# Designing a minibinder against a DUF4252 protein

A phenylalanine on a helix marks this site on a DUF4252 domain-containing protein from Flavobacteriaceae. The site also includes a hydrophobic strand and an acidic chain end.

Target sequence: MKYNFLILLLIASLWSCKSGFNISQEENDVDYQIINAFISLRKIKALKKETFEPKSNDSIITQLISSNGLNLFHYNLTEDQQNINFEKIFSKNDIGQIKAEFERLRMRRLDKKRLSRDVKIVSTLDKKGETRMITMPIIVPNKNYVFVYSESISDGDLFCMKMENGKWMPFASFPLWTSD

Starting binder, 94 residues: SDEAREIRRRVYREVLGLSSPEEQKEFGLNVMRYAFNGGPSSKRDIYTPSPIWKLSPEQLEKLREAAEELEAAGGKARRFAFMLKMALRANRLL

In silico complex, binder last:
């Protein structure tokens, strides 16, 4: 009887002391800060509950992530962004990390309690294209930049934000596809 | 706007022969891949299901004209104009 109780306490201890839980919660907090900034900057009113997960045939998106691809495909958000050279911003190692994180993305279910009150969570992309499915943020370490891929029923793009003065600000957009 | 959407619809359906949203998405992603990679690998050929591999001179001219119309329209229309310019680039690399 006493040994069974001690065994149960030990098991409970191990489960409650998992460092992965604490790390995951801290990552969720940063991720949702970025997601809420993205929602605000893109004026998103509805998000699909499930996040984007690349399939084995979706490697096209990660193939576009390179210094040359980013320079070639960026759409300037403001006039002062016309001369961005991503080779001077991201090292080859940074690019490799961004690509690897895209390829490792797995579907997550967005936590409504951590999202802005102004956004709804829905199960499907609507025909009007007002709902978006997003990736979890891809954070570029040491560079204060983050990427989010998102798509509606009718378009897909990669969006880059930069941390400036404690806020995530729009930096670049990369329109990848549009349907009629 | 409605004008930009109609140009996009005409380009997909009449110039490129792409009527489904899935085909149109695949076209855009393949355009970006080929513009980035310098064209298809040596194992890819004109039989690839994607219509981007080799457009006729008439198709290319119509894409160029549509891109000019979209640039003149400004605003969000420039996003599709950008994609058409990448399709033109991809075809130069073929």
């Amino acid at each position: 009887m006493k040994y069974n109780f001690l065994i149960l306490l030990l098991i409970a201890s191990l489960w409650s002391c998992k460092s992965g839980f604490n790390i995951s919660q801290e990552e969720n907090d940063v991720d949702y800060q970025i997601i809420n900034a993205f929602i605000s900057l893109r004026k998103i009113k509805a998000l699909k509950k499930e996040t984007f997960e690349p399939k084995s045939n979706d490697s096209i998106i990660t193939q576009l992530i390179s210094s040359n691809g980013l320079n070639l495909f960026h759409y300037n958000l403001t006039e002062d962004q016309q001369n961005i050279n991503f080779e001077k911003i991201f090292s080859k190692n940074d690019i490799g990390q961004i690509k690897a994180e895209f390829e490792r993305l797995r579907m997550r279910r967005l936590d409504k309690k951590r999202l802005s009150r102004d956004v709804k969570i829905v199960s499907t992309l609507d025909k009007k294209g007002e709902t978006r499915m997003i990736t979890m943020p891809i954070i570029v370490p040491n560079k204060n930049y983050v990427f989010v891929y998102s798509e509606s029923i009718s378009d897909g793009d990669l969006f880059c934000m930069k941390m400036e003065n404690g806020k995530w600000m729009p930096f670049a957009s990369f329109p990848l596809w549009t349907s009629d | 706007s409605d004008e930009a959407r109609e140009i996009r619809r005409r380009v997909y359906r009449e110039v490129l022969g792409l009527s489904s949203p899935e085909e149109q998405k695949e076209f855009g992603l393949n355009v970006m891949r080929y513009a980035f990679n310098g064209g298809p690998s040596s194992k890819r050929d004109i039989y690839t299901p994607s219509p981007i591999w080799k457009l006729s001179p008439e198709q290319l001219e119509k894409l160029r004209e549509a891109a000019e119309e979209l640039e003149a329209a400004g605003g969000k229309a420039r996003r599709f104009a950008f994609m058409l310019k990448m399709a033109l680039r991809a075809n130069r690399l073929l």

All structures and outcomes here are model predictions, so experiments might show something different.

Binder helices 2 and 5 meet that phenylalanine, target Phe73, while helix 1 reaches the target's terminal Asp180. Each mutant edits the reference, the best binder so far, initially the starting design.

## Mutant 1

Q: What happens with glycine in place of Gln24, serine in place of Met32 and alanine in place of Arg33?

A: The modelled interface deteriorates sharply, leaving no reliable pose. Gln24 had hydrogen-bonded to target Asp180, while Met32 and Arg33 covered target Ile60, Leu64, Phe73 and Leu176. Shortening them together probably removes too much support.

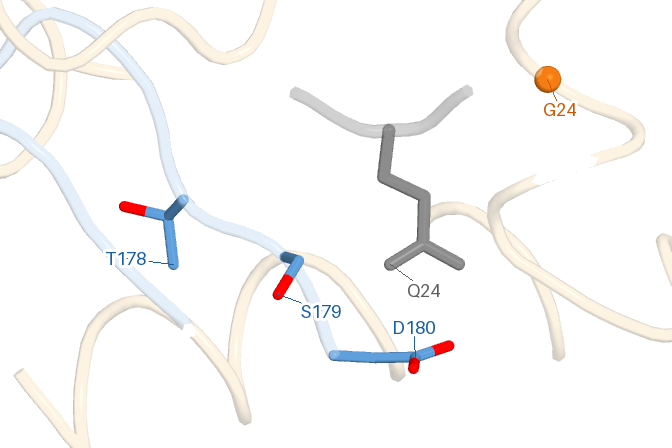
Glycine (orange) in place of Gln24 (gray), overlaid on the earlier pose, with target Thr178, Ser179 and Asp180 in blue. Each close-up shows one of several predicted models, with close polar atoms joined by dashes; a bond that most other predictions lack is treated as absent in the text.

## Mutant 2

Q: What about glutamate in place of Gln24, histidine in place of Met32 and lysine in place of Phe82?

A: The modelled interface deteriorates. His32 keeps methionine's packing and adds bonds to the target backbone. However, Glu24 loses the side-chain bond to target Asp180, plausibly through charge repulsion, and Lys82 gives up target Phe73 and Pro175.

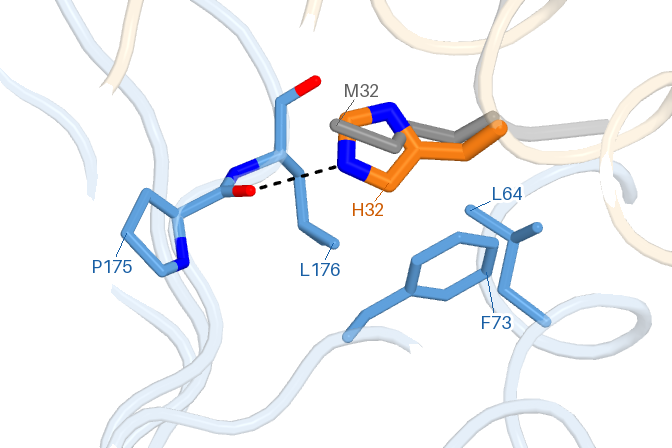
Histidine in place of Met32, beside target Leu64, Phe73, Pro175 and Leu176.

## Mutant 3

Q: How do glutamate in place of Arg8 and leucine in place of Phe82 fare?

A: They leave the modelled interface about level, and the reference stands. Glu8 hydrogen-bonds to target Thr178 instead of the Ser179 backbone. Leu82 loses target Pro175 but still meets Phe73, suggesting that a smaller hydrophobic group can serve.

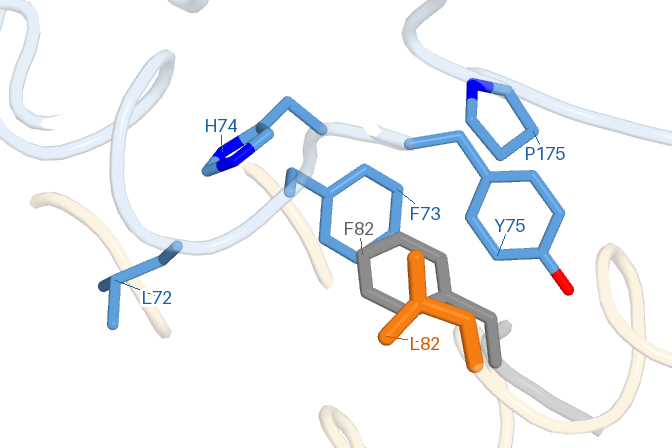
Leucine in place of Phe82, with target Phe73, Tyr75 and Pro175.

## Mutant 4

Q: What follows from leucine in place of Lys25 and histidine in place of Phe82?

A: The modelled interface deteriorates greatly, and the binder's placement becomes uncertain. Leucine cannot reproduce lysine's salt bridge with target Glu151, and the more polar histidine may suit target Phe73 and Pro175 poorly.

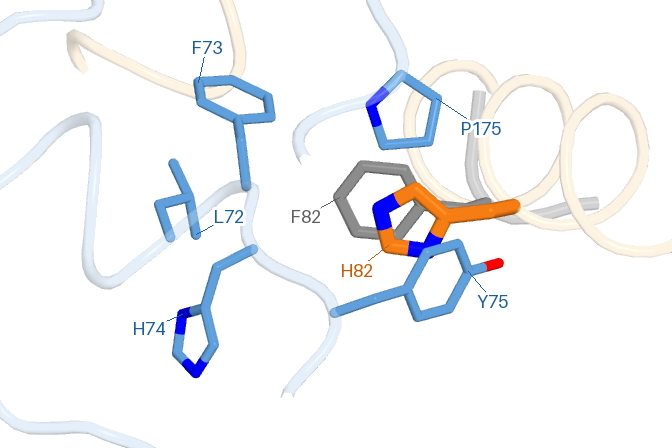
Histidine in place of Phe82, with target Phe73, Tyr75 and Pro175.

## Mutant 5

Q: What about isoleucine in place of Met32 and glutamine in place of Met83?

A: The modelled interface improves, making this the reference. Ile32 trades target Leu64 for Ile60. Gln83 still lies against target Trp177 and adds hydrogen bonds to Thr178 and the Leu176 backbone. Its amide may satisfy the strand's polar groups, although neither edit is tested alone.

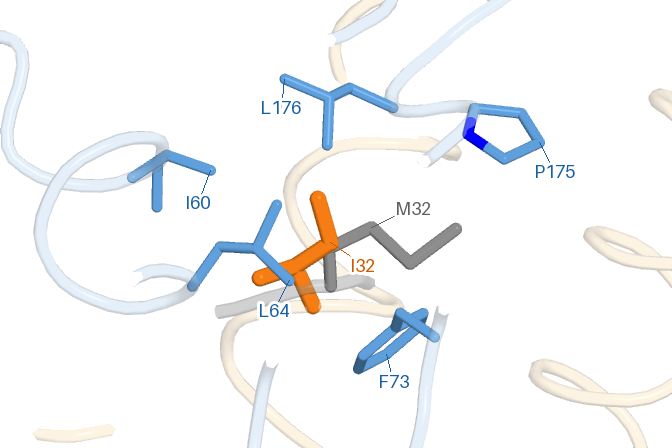
Isoleucine in place of Met32, among target Ile60, Leu64, Phe73 and Leu176.

## Mutant 6

Q: What comes of arginine in place of Gln24, threonine in place of Gln83 and glutamine in place of Met86?

A: Here the modelled interface deteriorates steeply. Arg24 bonds to the backbone of target Ser179 instead of Asp180. Thr83 leaves the target strand for Phe73, which binder Gln86 no longer holds. Binder Arg13 also loses its salt bridge, suggesting a loosened hold on the target's tail.

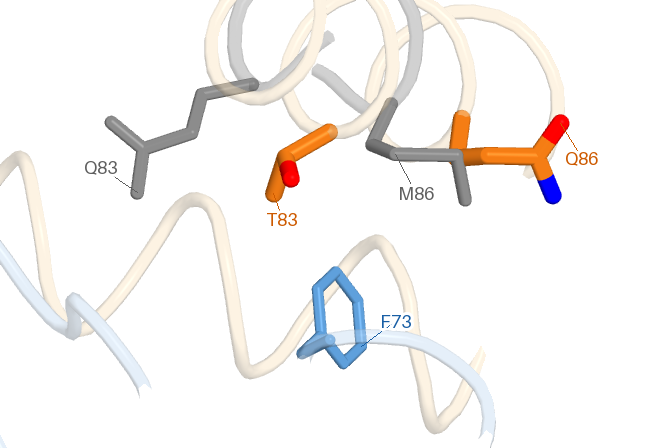
Threonine in place of Gln83 and glutamine in place of Met86 near target Phe73, with the old binder overlaid on the new pose.

## Mutant 7

Q: How do lysine in place of Arg78, tyrosine in place of Phe80 and lysine in place of Phe82 fare?

A: The modelled interface holds steady, and the edits are dropped. Both lysines rest against target Tyr75, and Tyr80 against target Thr178. These contacts may offset the lost packing on target Phe73 and Pro175.

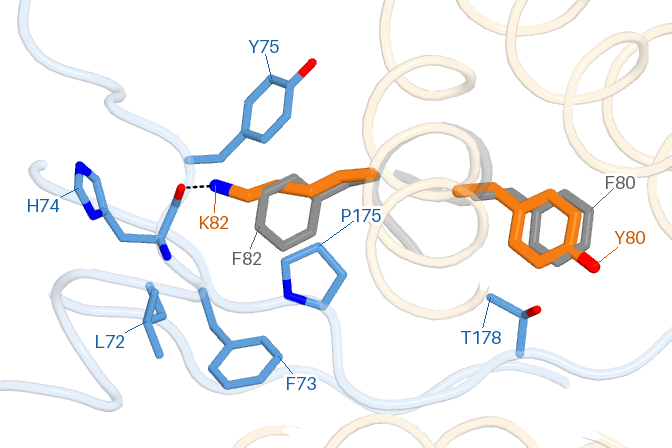
Lysine in place of Phe82 and tyrosine in place of Phe80, with target Phe73, Tyr75 and Thr178.

## Mutant 8

Q: What happens with arginine in place of Lys25, valine in place of Gly28 and lysine in place of Phe82?

A: The modelled interface deteriorates. Arg25 gains salt bridges to target Asp58 and Glu151, and Val28 meets target Trp177. But Lys82 only grazes target Leu72, and binder Arg79 loses its bridge to target Asp157, losses that may outweigh the gains.

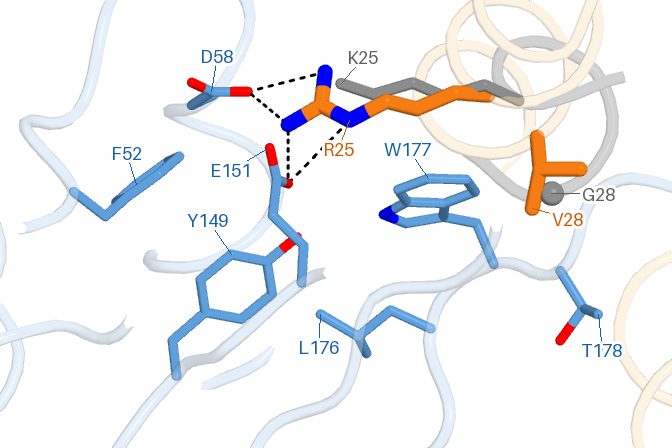
Arginine in place of Lys25 and valine in place of Gly28, near target Asp58, Glu151 and Trp177.

## Mutant 9

Q: What about serine in place of Gln24 and leucine in place of Arg79?

A: With this pair, the modelled interface deteriorates. Ser24 no longer bonds to target Asp180, probably for lack of reach. Leu79 meets target Pro175 and removes a like-charge encounter with target Arg42, but forfeits the salt bridge to Asp157.

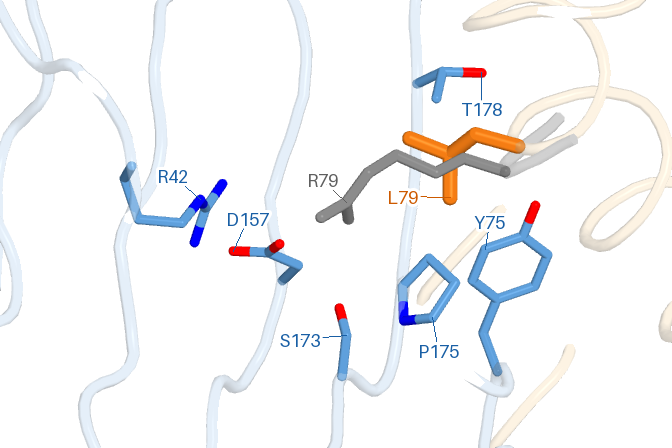
Leucine in place of Arg79, with target Arg42, Asp157 and Pro175.

## Mutant 10

Q: What follows from phenylalanine in place of Ile32 and isoleucine in place of Phe36?

A: The modelled interface is essentially unchanged, so the reference stays. Phe32 additionally reaches target Pro175, while Ile36 loses target Leu64 and Gly69. Moving the ring along the helix seems merely to redistribute packing.

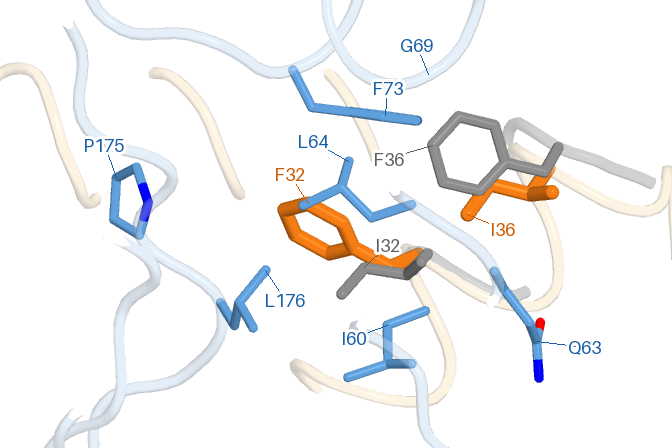
Isoleucine in place of Phe36 and phenylalanine in place of Ile32, with target Gln63, Phe73 and Pro175.

## Mutant 11

Q: What comes of tyrosine in place of Arg13, alanine in place of Ile32 and serine in place of Phe36?

A: The modelled interface stays about level, and nothing carries forward. Tyr13 hydrogen-bonds to target Asp180, whose salt bridge passes to binder Arg9. Ala32 and Ser36 still touch target Phe73, and a restored bridge from binder Lys25 to target Glu151 may help offset their smaller size.

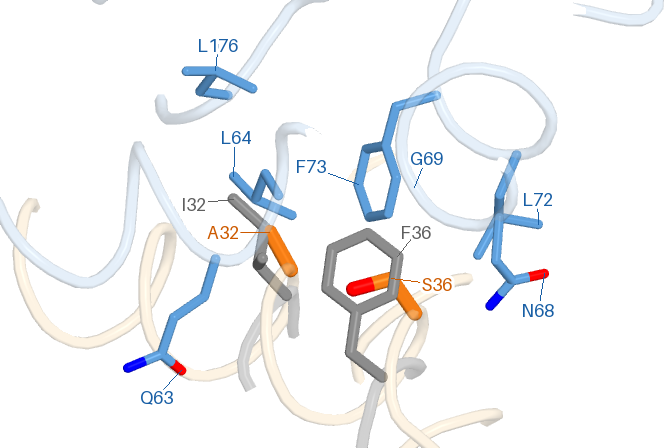
Serine in place of Phe36 and alanine in place of Ile32, near target Leu64, Asn68 and Phe73.

## Mutant 12

Q: How do arginine in place of Glu26, methionine in place of Ile32 and glutamine in place of Phe36 fare?

A: The modelled interface improves greatly, and this becomes the reference. Gln36 keeps contact with target Phe73 while hydrogen-bonding to target Ser66, the backbones of Gln63 and Gly69 and, through its own backbone, Asn68. An amide plausibly suits this polar rim better than a ring. Met32 regains target Leu64, and Arg26 just brushes target Asn57; the credit belongs to the set.

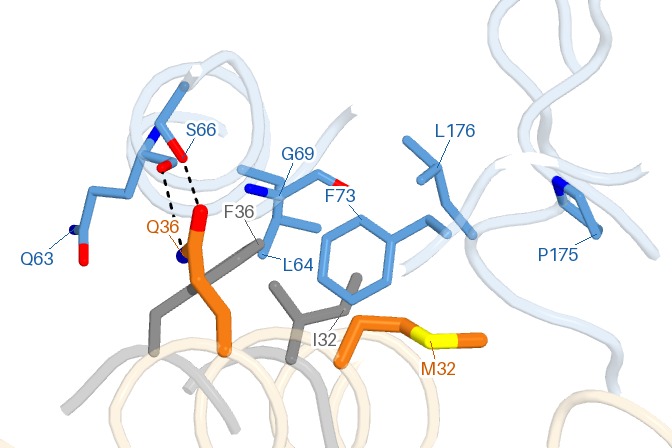
Glutamine in place of Phe36 and methionine in place of Ile32, with target Gln63, Ser66, Gly69 and Phe73.

## Mutant 13

Q: What happens with tyrosine in place of Phe80 and glutamate in place of Phe82?

A: The modelled interface deteriorates severely, and no dependable pose emerges. Tyr80 is tolerated in mutant 7, so suspicion falls on Glu82, which would put a carboxylate where the ring covered target Phe73 and Pro175.

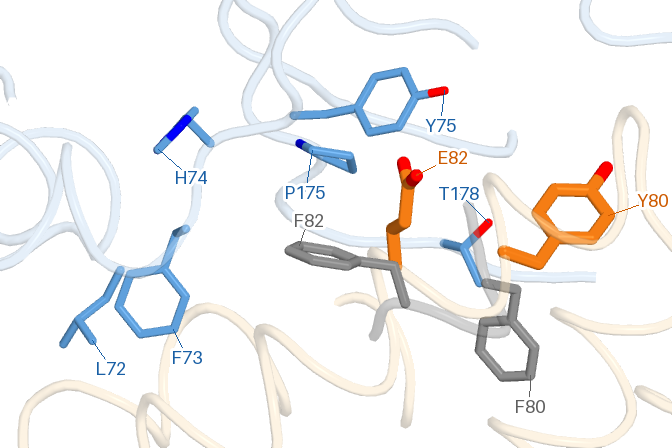
Glutamate in place of Phe82 and tyrosine in place of Phe80, with target Phe73, Pro175 and Thr178.

## Mutant 14

Q: What about threonine in place of Ser50, aspartate in place of Trp53 and isoleucine in place of Ala73?

A: Little changes in the modelled interface, and the reference remains. These binder positions, in a loop and helix 4, make no lasting target contact before or after.

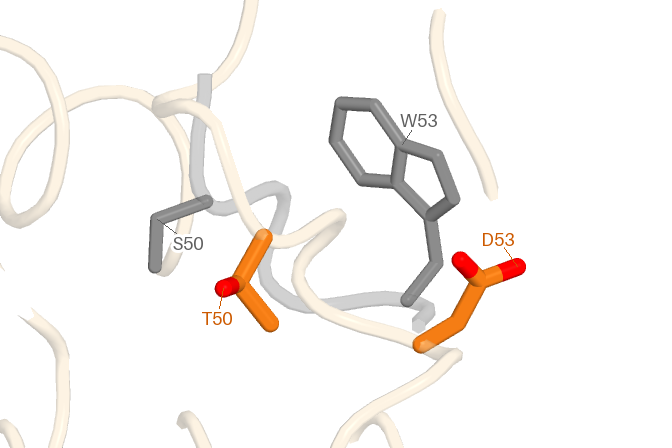
Threonine in place of Ser50 and aspartate in place of Trp53, with no target residue near enough to draw.

## Mutant 15

Q: What follows from glycine in place of Arg5, phenylalanine in place of Arg8 and glutamate in place of Lys25?

A: The modelled interface deteriorates sharply, and the binder cannot be placed reliably. Glu25 probably repels target Asp58 and Glu151, lysine's former partners. Phe8 cannot copy arginine's bond to the target Ser179 backbone, and Gly5 may loosen helix 1.

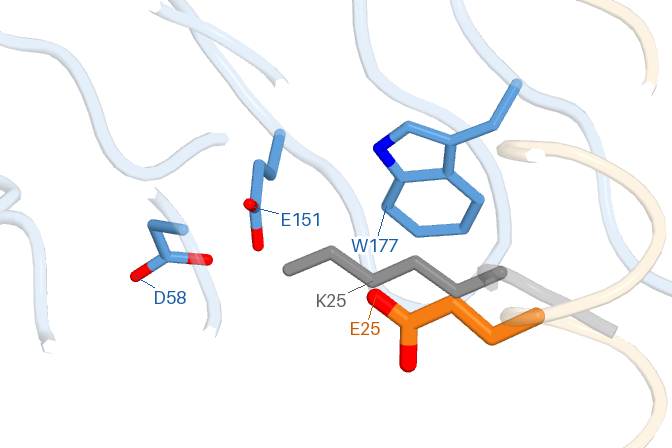
Glutamate in place of Lys25, overlaid on the earlier pose, with target Asp58, Glu151 and Trp177.

## What the target wants

The best design is mutant 12, predicted to be far better than the start. It carries arginine in place of Glu26, glutamine in place of Phe36 and glutamine in place of Met83.

Final binder: SDEAREIRRRVYREVLGLSSPEEQKRFGLNVMRYAQNGGPSSKRDIYTPSPIWKLSPEQLEKLREAAEELEAAGGKARRFAFQLKMALRANRLL

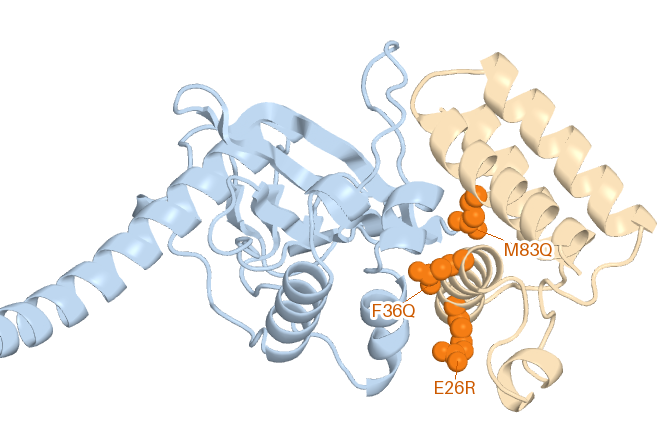
The final complex, with the target pale blue, the binder pale orange and side chains that differ from the start as orange spheres.

The predictions favor a hydrophobic centre: binder Leu29 against target Ile60 and Trp177, Met32 against target Leu64, Phe73 and Leu176, and Phe82 against target Phe73 and Pro175. Around it they favor amides, with Gln36 at the rim near target Ser66, Gln83 at the backbone of target Thr178, and Gln24 at target Asp180. Positive side chains complete the fit, as binder Arg13 pairs with target Asp180, Lys25 with target Asp58 and Glu151, and Arg79 with target Asp157.

The predictions discourage replacing binder Gln24 or Lys25, since every mutant doing so loses ground. Polar residues at binder position 82 also fare poorly, except where neighbouring contacts appear to compensate. Because the edits always come in groups, each of these preferences remains an inference.